Student: The target is curlin from Hyphomicrobiales: MTSRITNTMMAALAAALIASTALPDPASAGGSVSFSHTPSSDRSVRALRAGLQFYSLYKGLKNGANIRQRGWNNAAGIAQYGSGNQGIIRQKGSGHSATLRQTGKENAYGIFQFGKNTSANVSQYGNGQAGTTFQFGW

The starting nanobody is: EVQLQESGGGLVQAGGSLRLSCAASGSLSSFDFAGWYRQAPGKQREVVAVIDILGIPYYVDSVKGRFTISRDNAKNTVYLQMNSLKPEDTAVYYCNVEFDTDDKPGEWGKGTLVTVSS

Folding the sequences together gives this model.
């Protein structure tokens, strides 16, 4: 069974890039970070896949595509083409946007977004790949 | 209610080491995400290091090889080991954590001052 969440009308395409001048920071006192981990060695890929599987069991997630959203103005979508793919999107906070496309077999990816106004657009093409993207905005 | 307590800051000479701790008190024992950030006078707060829910650490380039982030889930504590300190590392260091529960927003600590003299 494949879960799919439709896009919301409020989907946002924005990388949180904060640049400020010497002026007071009226709405941009925050910042953001984005880190991705996409290993290429077989050993590291297996370790990351195992980590994502453990996370899924710990959180009670089913196989396939899983989206968990808390807060408001968050948008997420997962498209899976092929078999055995595991996609996870978790958004907590406000204004996050994430898309994940997986094409092929046995790929795994997790997108984790916290705080405010982060944006991620991830595509995996191939077999047996693994990766994560972590973002925090403040 | 959870409160964050940073400790371990202070004055140290260049080349020295400090270990920062960020402990959460209260009923929550798990972090989904934790990190250390710093703010020098007149600058914006910037990331130093983060550790995600899978235990994977990430570092800004300026501290790679010198700083190590770690977590102790039994003590509900996040650490930043800072070695080979430089004067440009001088800042107030803040921890930020995101908790495992969806019912509570992430939390910033109050900060601990690190001063590195030349």
């Amino acid at each position: 069974m494949t879960s799919r969440i439709t896009n919301t009308m409020m989907a946002a395409l924005a990388a949180a890039l904060i640049a400020s001048t010497a002026l007071p920071d009226p709405a941009s006192a925050g910042g953001s970070v984005s880190f991705s981990h996409t290993p290429s060695s077989d050993r590291s890929v297996r370790a990351l896949r195992a980590g994502l599987q453990f996370y899924s069991l710990y959180k009670g997630l089913k196989n396939g595509a899983n989206i968990r959203q808390r807060g408001w103005n968050n948008a997420a979508g997962i498209a899976q083409y092929g078999s055995g793919n595991q996609g996870i999107i978790r958004q907590k906070g406000s204004g996050h946007s994430a898309t994940l496309r997986q094409t092929g077999k046995e790929n795994a990816y997790g997108i984790f977004q916290f705080g405010k106004n982060t944006s991620a657009n991830v595509s995996q093409y191939g077999n047996g790949q693994a990766g994560t993207t972590f973002q925090f905005g403040w | 209610e959870v409160q964050l307590q940073e400790s371990g800051g202070g004055l140290v000479q260049a080349g020295g080491s400090l270990r920062l701790s960020c402990a959460a008190s209260g009923s929550l024992s798990s972090f989904d995400f934790a990190g250390w950030y710093r703010q020098a006078p007149g600058k914006q707060r910037e990331v130093v290091a983060v550790i995600d829910i899978l235990g994977i650490p990430y570092y800004v380039d300026s501290v790679k090889g010198r700083f190590t982030i770690s977590r102790d889930n039994a003590k509900n504590t996040v650490y930043l080991q800072m070695n080979s300190l430089k004067p440009e590392d001088t800042a107030v260091y803040y921890c930020n954590v995101e908790f495992d529960t969806d019912d509570k927003p992430g939390e910033w600590g109050k900060g601990t001052l690190v001063t590195v003299s030349s």

Tutor: All structures and binding outcomes here are computed predictions, with no experimental measurements behind them.

Student: What does I53F/E98Y do in the first round?

Tutor: Binder I53 rests against target Y55, while E98 touches target F114 and forms a salt bridge with K92. Predicted affinity is far lower, so the starting design remains the current lead. The new rings keep the Y55 and F114 contacts, but the pose shifts, and salt bridges to target K92 and R90 disappear. Losing those charge pairs may explain the drop, though neither mutation is tested alone.

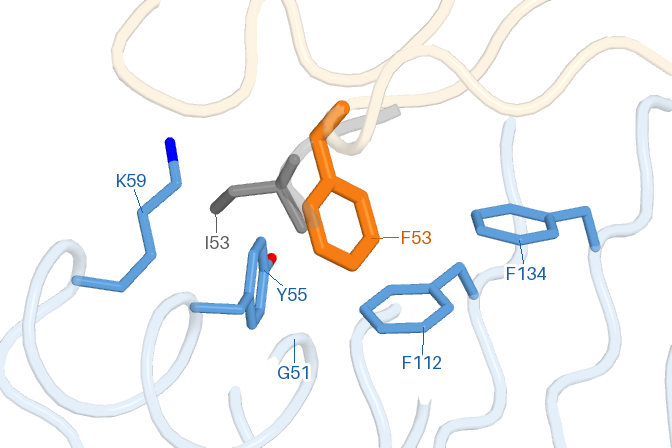
I53F is shown near target Y55, F112 and F134, with the old side chain gray, the new one orange and target residues blue. Only one of the repeated predictions is pictured each time, with dashes for its possible hydrogen bonds; some don't hold up in repeat predictions, and the text doesn't count them.

Student: What about K104L?

Tutor: Binder K104 makes a backbone hydrogen bond with target K92. Predicted affinity is about the same, and the mutation is set aside. Leucine keeps that bond, which probably depends little on the side chain.

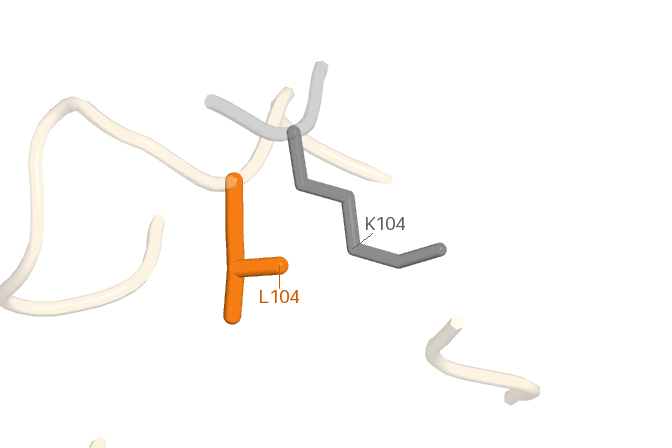
K104L is shown, with no target residue near enough to draw.

Student: And D102F?

Tutor: Binder D102 lies against target R70 and pairs with R90. The mutation is predicted to weaken binding and is dropped. Phenylalanine trades those contacts for a backbone hydrogen bond with target K92, while binder T101 and K104 lose theirs. Although binder D100 picks up R90, an acid seems better suited to this spot between arginines.

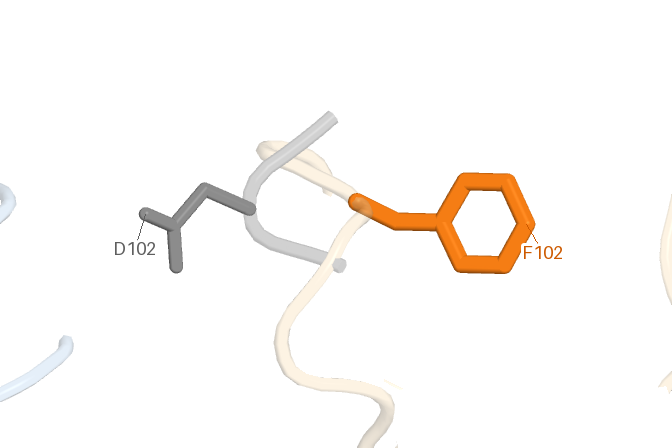
D102F is shown with the old binder laid onto the new pose and no target residue within drawing range.

Student: How does D32E/I53F fare?

Tutor: Binder D32 forms salt bridges with target K59 and R90, and I53 touches target Y55. This variant is expected to be a stronger binder and becomes the current lead. E32 gives up K59 but keeps R90, hydrogen bonds to Y55 and reaches target F114. F53 nestles among target Y55, F112 and F134. The longer acid and the added ring plausibly fill this aromatic patch better.

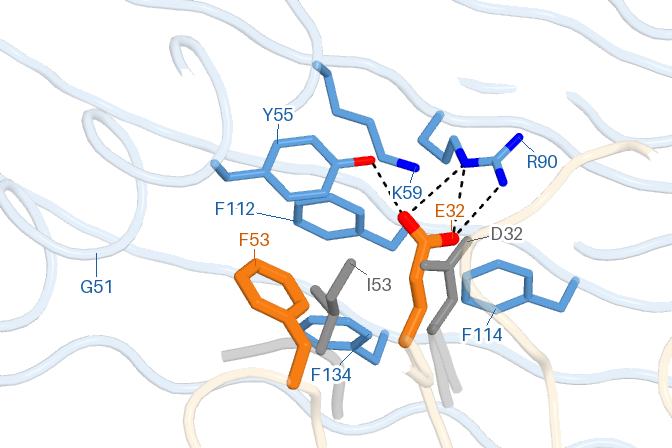
D32E/I53F is shown with target Y55, K59, R90, F112, F114 and F134.

Student: What happens with Y58P/Y59F/T101G?

Tutor: Binder Y58 lies against target F35 and H37, Y59 only grazes F35, and T101 has a backbone hydrogen bond with target K92. The result is less likely to bind, by the model, so the current lead stands. Proline retains F35 but loses H37, F59 has no lasting contact, and glycine preserves the backbone bond. Removing the ring at 58 may be the cost, though proline and glycine also alter backbone flexibility.

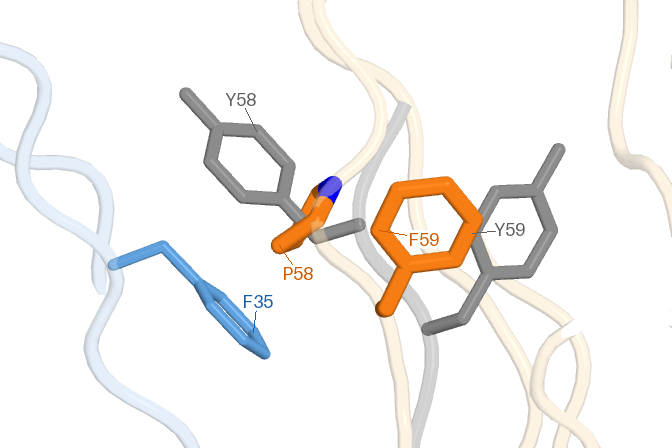
Y58P/Y59F is shown beside target F35, with the old binder laid onto the new pose.

Student: What if E32D restores the original aspartate?

Tutor: Binder E32 engages target Y55, R90 and F114. Shortening it is expected to reduce affinity sharply, so glutamate stays. Aspartate pairs with target K59 and R90 and still touches Y55, but loses the hydrogen bond and the F114 contact. Binder Y37 also leaves target F136 and W138. Since the charge is unchanged, reach appears to matter, at least alongside binder F53.

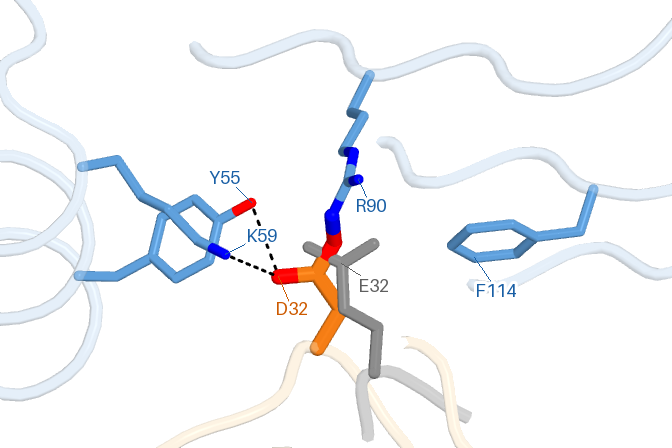
E32D is shown among target Y55, K59, R90 and F114.

Student: What comes of D100A/K104L?

Tutor: Binder D100 hydrogen bonds to the target's Y58 and has a backbone bond with target K59, while K104 has one with target K92. Predicted affinity is higher, and both mutations join the current lead. A100 loses the Y58 bond but makes backbone bonds with target K59 and R90, and L104 keeps K92. K104L made little difference earlier, which hints that alanine helps, perhaps by sparing an acid the cost of shedding water.

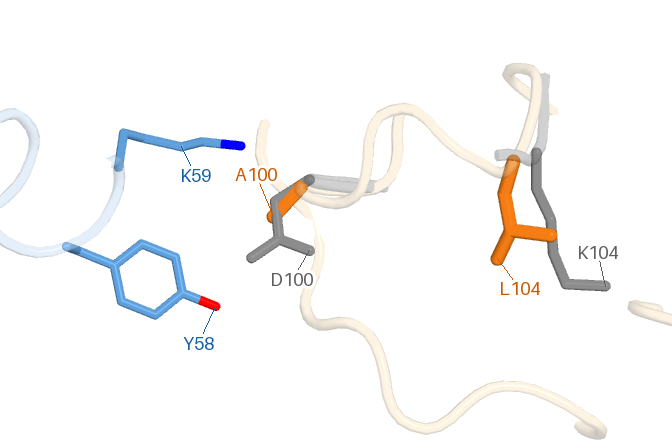
D100A/K104L is shown with target Y58 and K59.

Student: And D52F/L54H?

Tutor: Binder D52 touches target F134, and L54 sits against G51 in a target helix. This variant is far less likely to bind, by the model, and is discarded. The pose shifts, with F52 meeting target F35, F114 and F134, and H54 meeting target M10, L13 and L17. Binder F33 loses F134, and E32 no longer nestles against target Y55 and R90. The bulky ring may crowd its neighbours, though histidine could also contribute.

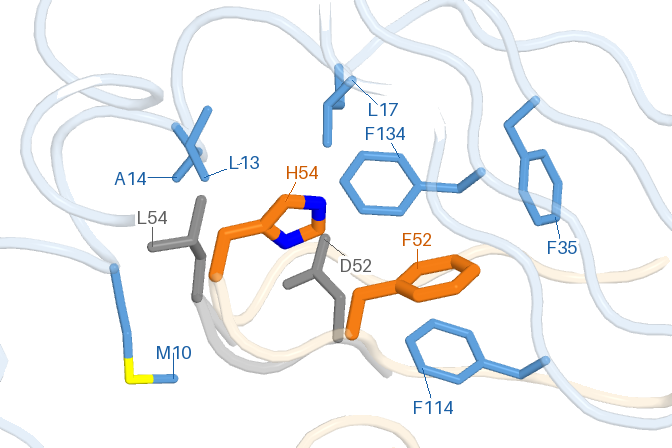
D52F/L54H is shown with target M10, L13, L17, F35, F114 and F134, the old binder laid onto the new pose.

Student: How about D52S?

Tutor: Again, the aspartate being replaced touches target F134. Serine is predicted to strengthen binding and is carried forward. It keeps that contact as the pose shifts. Binder F33 gains target F35, V50 gains target V33, and E32 adds a salt bridge to target K59 while fitting less snugly against Y55 and R90. A small, neutral residue probably suits this aromatic surface better than a charge or a large ring.

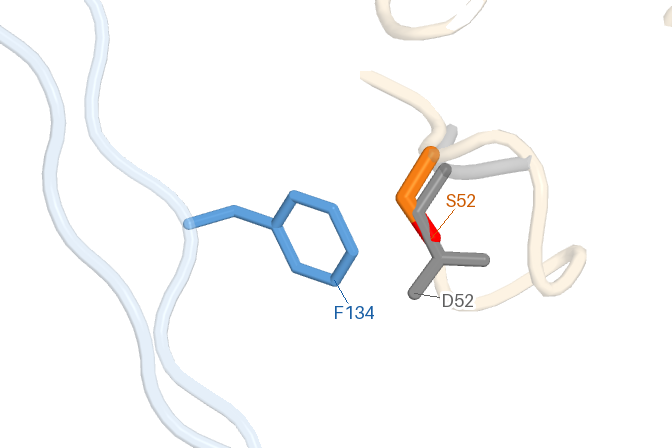
D52S is shown next to target F134.

Student: What does A100P/D102S do?

Tutor: Binder A100 has backbone bonds with target K59 and R90, while D102 now pairs with target R68 and R90 and contacts R70. The variant is expected to be a much weaker binder, and neither mutation is kept. Proline touches target Y58 and serine makes a backbone bond with target K92, but the former contacts at both positions vanish. Losing the acid probably hurts, as with D102F, and proline may also constrain the loop.

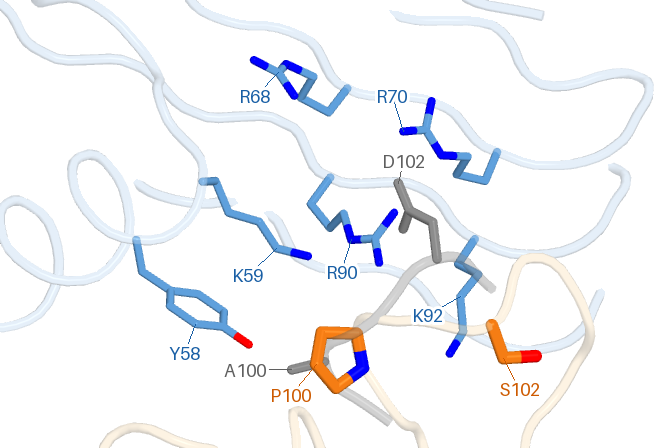
A100P/D102S is shown with target Y58, K59, R68, R70, R90 and K92.

Student: And Y58R/F99H?

Tutor: Binder Y58 now covers target V33 and F35, and F99 has a backbone bond with target K92. Predicted affinity is lower, leaving the current lead in place. Histidine keeps that bond. Arginine retains F35 and hydrogen bonds to the backbone of target S36, but loses V33. This hydrophobic patch seems to prefer a ring, consistent with the Y58P round.

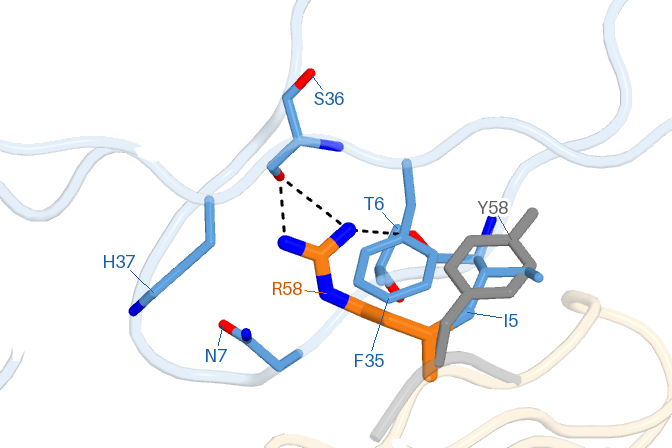
Y58R is shown near target F35, S36 and H37, with the old binder laid onto the new pose.

Student: Where does S29A/F33L/P57T take things?

Tutor: Binder S29 has no stable contact, P57 just brushes target F35, and F33 touches target V33, F35, F114, F134 and F136. Together the mutations are expected to enhance affinity, and all three enter the current lead. L33 keeps F35, F114 and F134, while binder E98 gains F136. A29 and T57 remain peripheral. Leucine may fit more comfortably among the rings, but the contacts neither explain the gain clearly nor single out one mutation.

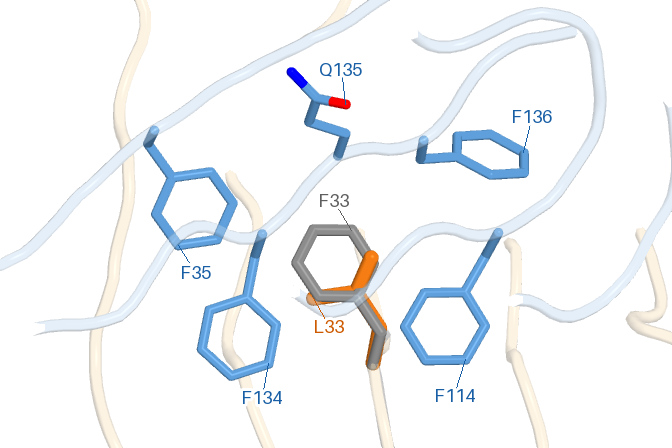
F33L is shown with target F35, F114, F134 and F136, the old binder laid onto the new pose.

Student: What about S30I/Y58F?

Tutor: Binder S30 lacks a steady partner, and binder Y58 rests on target V33 and F35. The variant is about as likely to bind, by the model, so the current lead is unchanged. I30 reaches the target's Y58, and F58 keeps both contacts, although binder E32 loses its bridge to target K59. The tyrosine hydroxyl looks dispensable, unless the two mutations offset each other.

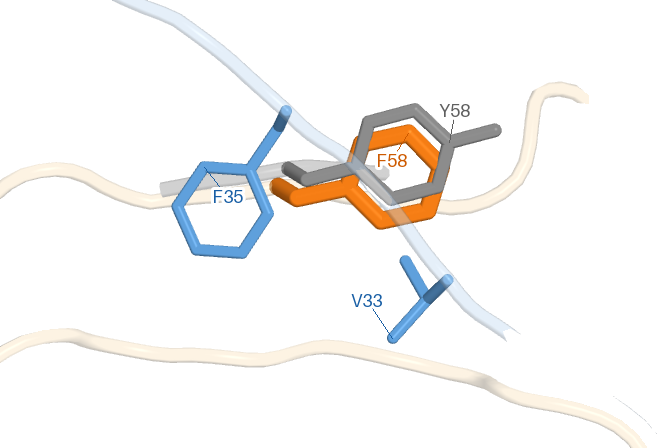
Y58F is shown against target V33 and F35.

Student: How does L33S/L54M/P105S turn out?

Tutor: Binder L33 contacts target F35, F114 and F134, L54 contacts target G51 and F134, and P105 skims target K92. The combination is predicted to weaken binding greatly and is dropped. Methionine adds target L48 and L52, but S33 touches only target F136, and S105 has no lasting contact. Binder Y37, N96 and E98 all lose F136. A small polar residue at 33 probably leaves the hydrophobic cluster underfilled.

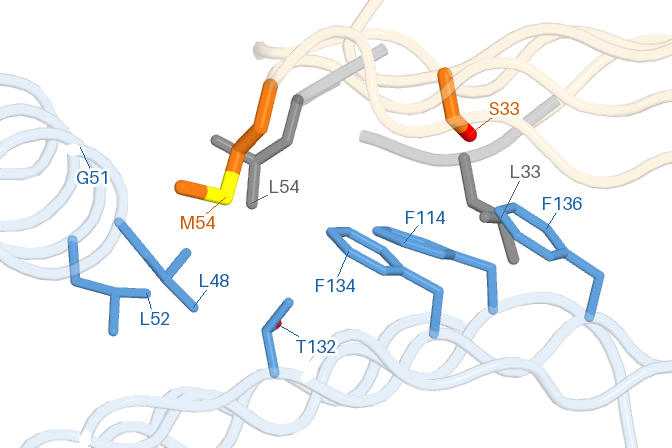
L33S/L54M is shown with target L48, G51, L52, F114, F134 and F136.

Student: And L33A/F53Y/P105I?

Tutor: Binder L33 sits among those same three phenylalanines, F53 meets target Y55, F112 and F134, and P105 grazes target K92. Predicted affinity is much lower, so the current lead holds. Y53 keeps its partners and hydrogen bonds to the backbone of target G51, and I105 reaches target R70 and K92. Alanine, however, retains only target F114. Lost bulk at 33 is again a plausible cause, though it is not isolated.

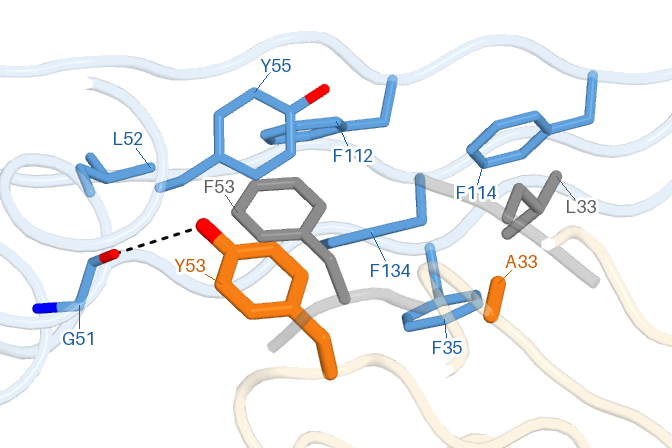
L33A/F53Y is shown with target F35, G51, Y55, F112, F114 and F134.

Student: Which design is best overall?

Tutor: The one carrying S29A/D32E/F33L/D52S/I53F/P57T/D100A/K104L. Its predicted affinity is far higher than the starting design's, and its interface is modelled with confidence.

Its sequence is: EVQLQESGGGLVQAGGSLRLSCAASGSLASFELAGWYRQAPGKQREVVAVISFLGITYYVDSVKGRFTISRDNAKNTVYLQMNSLKPEDTAVYYCNVEFATDDLPGEWGKGTLVTVSS

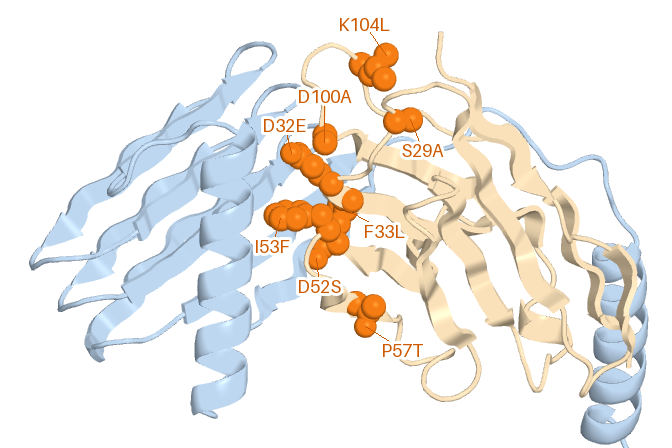
The whole final complex is shown with the target pale blue, the binder pale orange and side chains that differ from the start as orange spheres.

Student: So what does this target want from a binder?

Tutor: The predictions favor well-fitted hydrophobic cover for its aromatic surface. That means leucine at binder 33 against target F35, F114 and F134, phenylalanine at 53 against target Y55, F112 and F134, and an aromatic ring at 58 over target V33 and F35. Binder 52 does best small and neutral. Framework residues Y37 and W108 cover target F136 and W138, though neither is varied here.

For the target's basic residues, the predictions favor precisely placed acids: glutamate at binder 32, long enough to hydrogen bond to target Y55 while pairing with K59 and R90, and aspartate at 102 for target R68 and R90. Binder 99, 101 and 104 hold target K92 through backbone bonds, and alanine suffices at 100.

They disfavor shortening binder E32 or removing the acid at 102. On the less certain evidence of combined mutations, they also disfavor a tiny residue at 33, a bulky one at 52, and losing the aromatic ring at 58.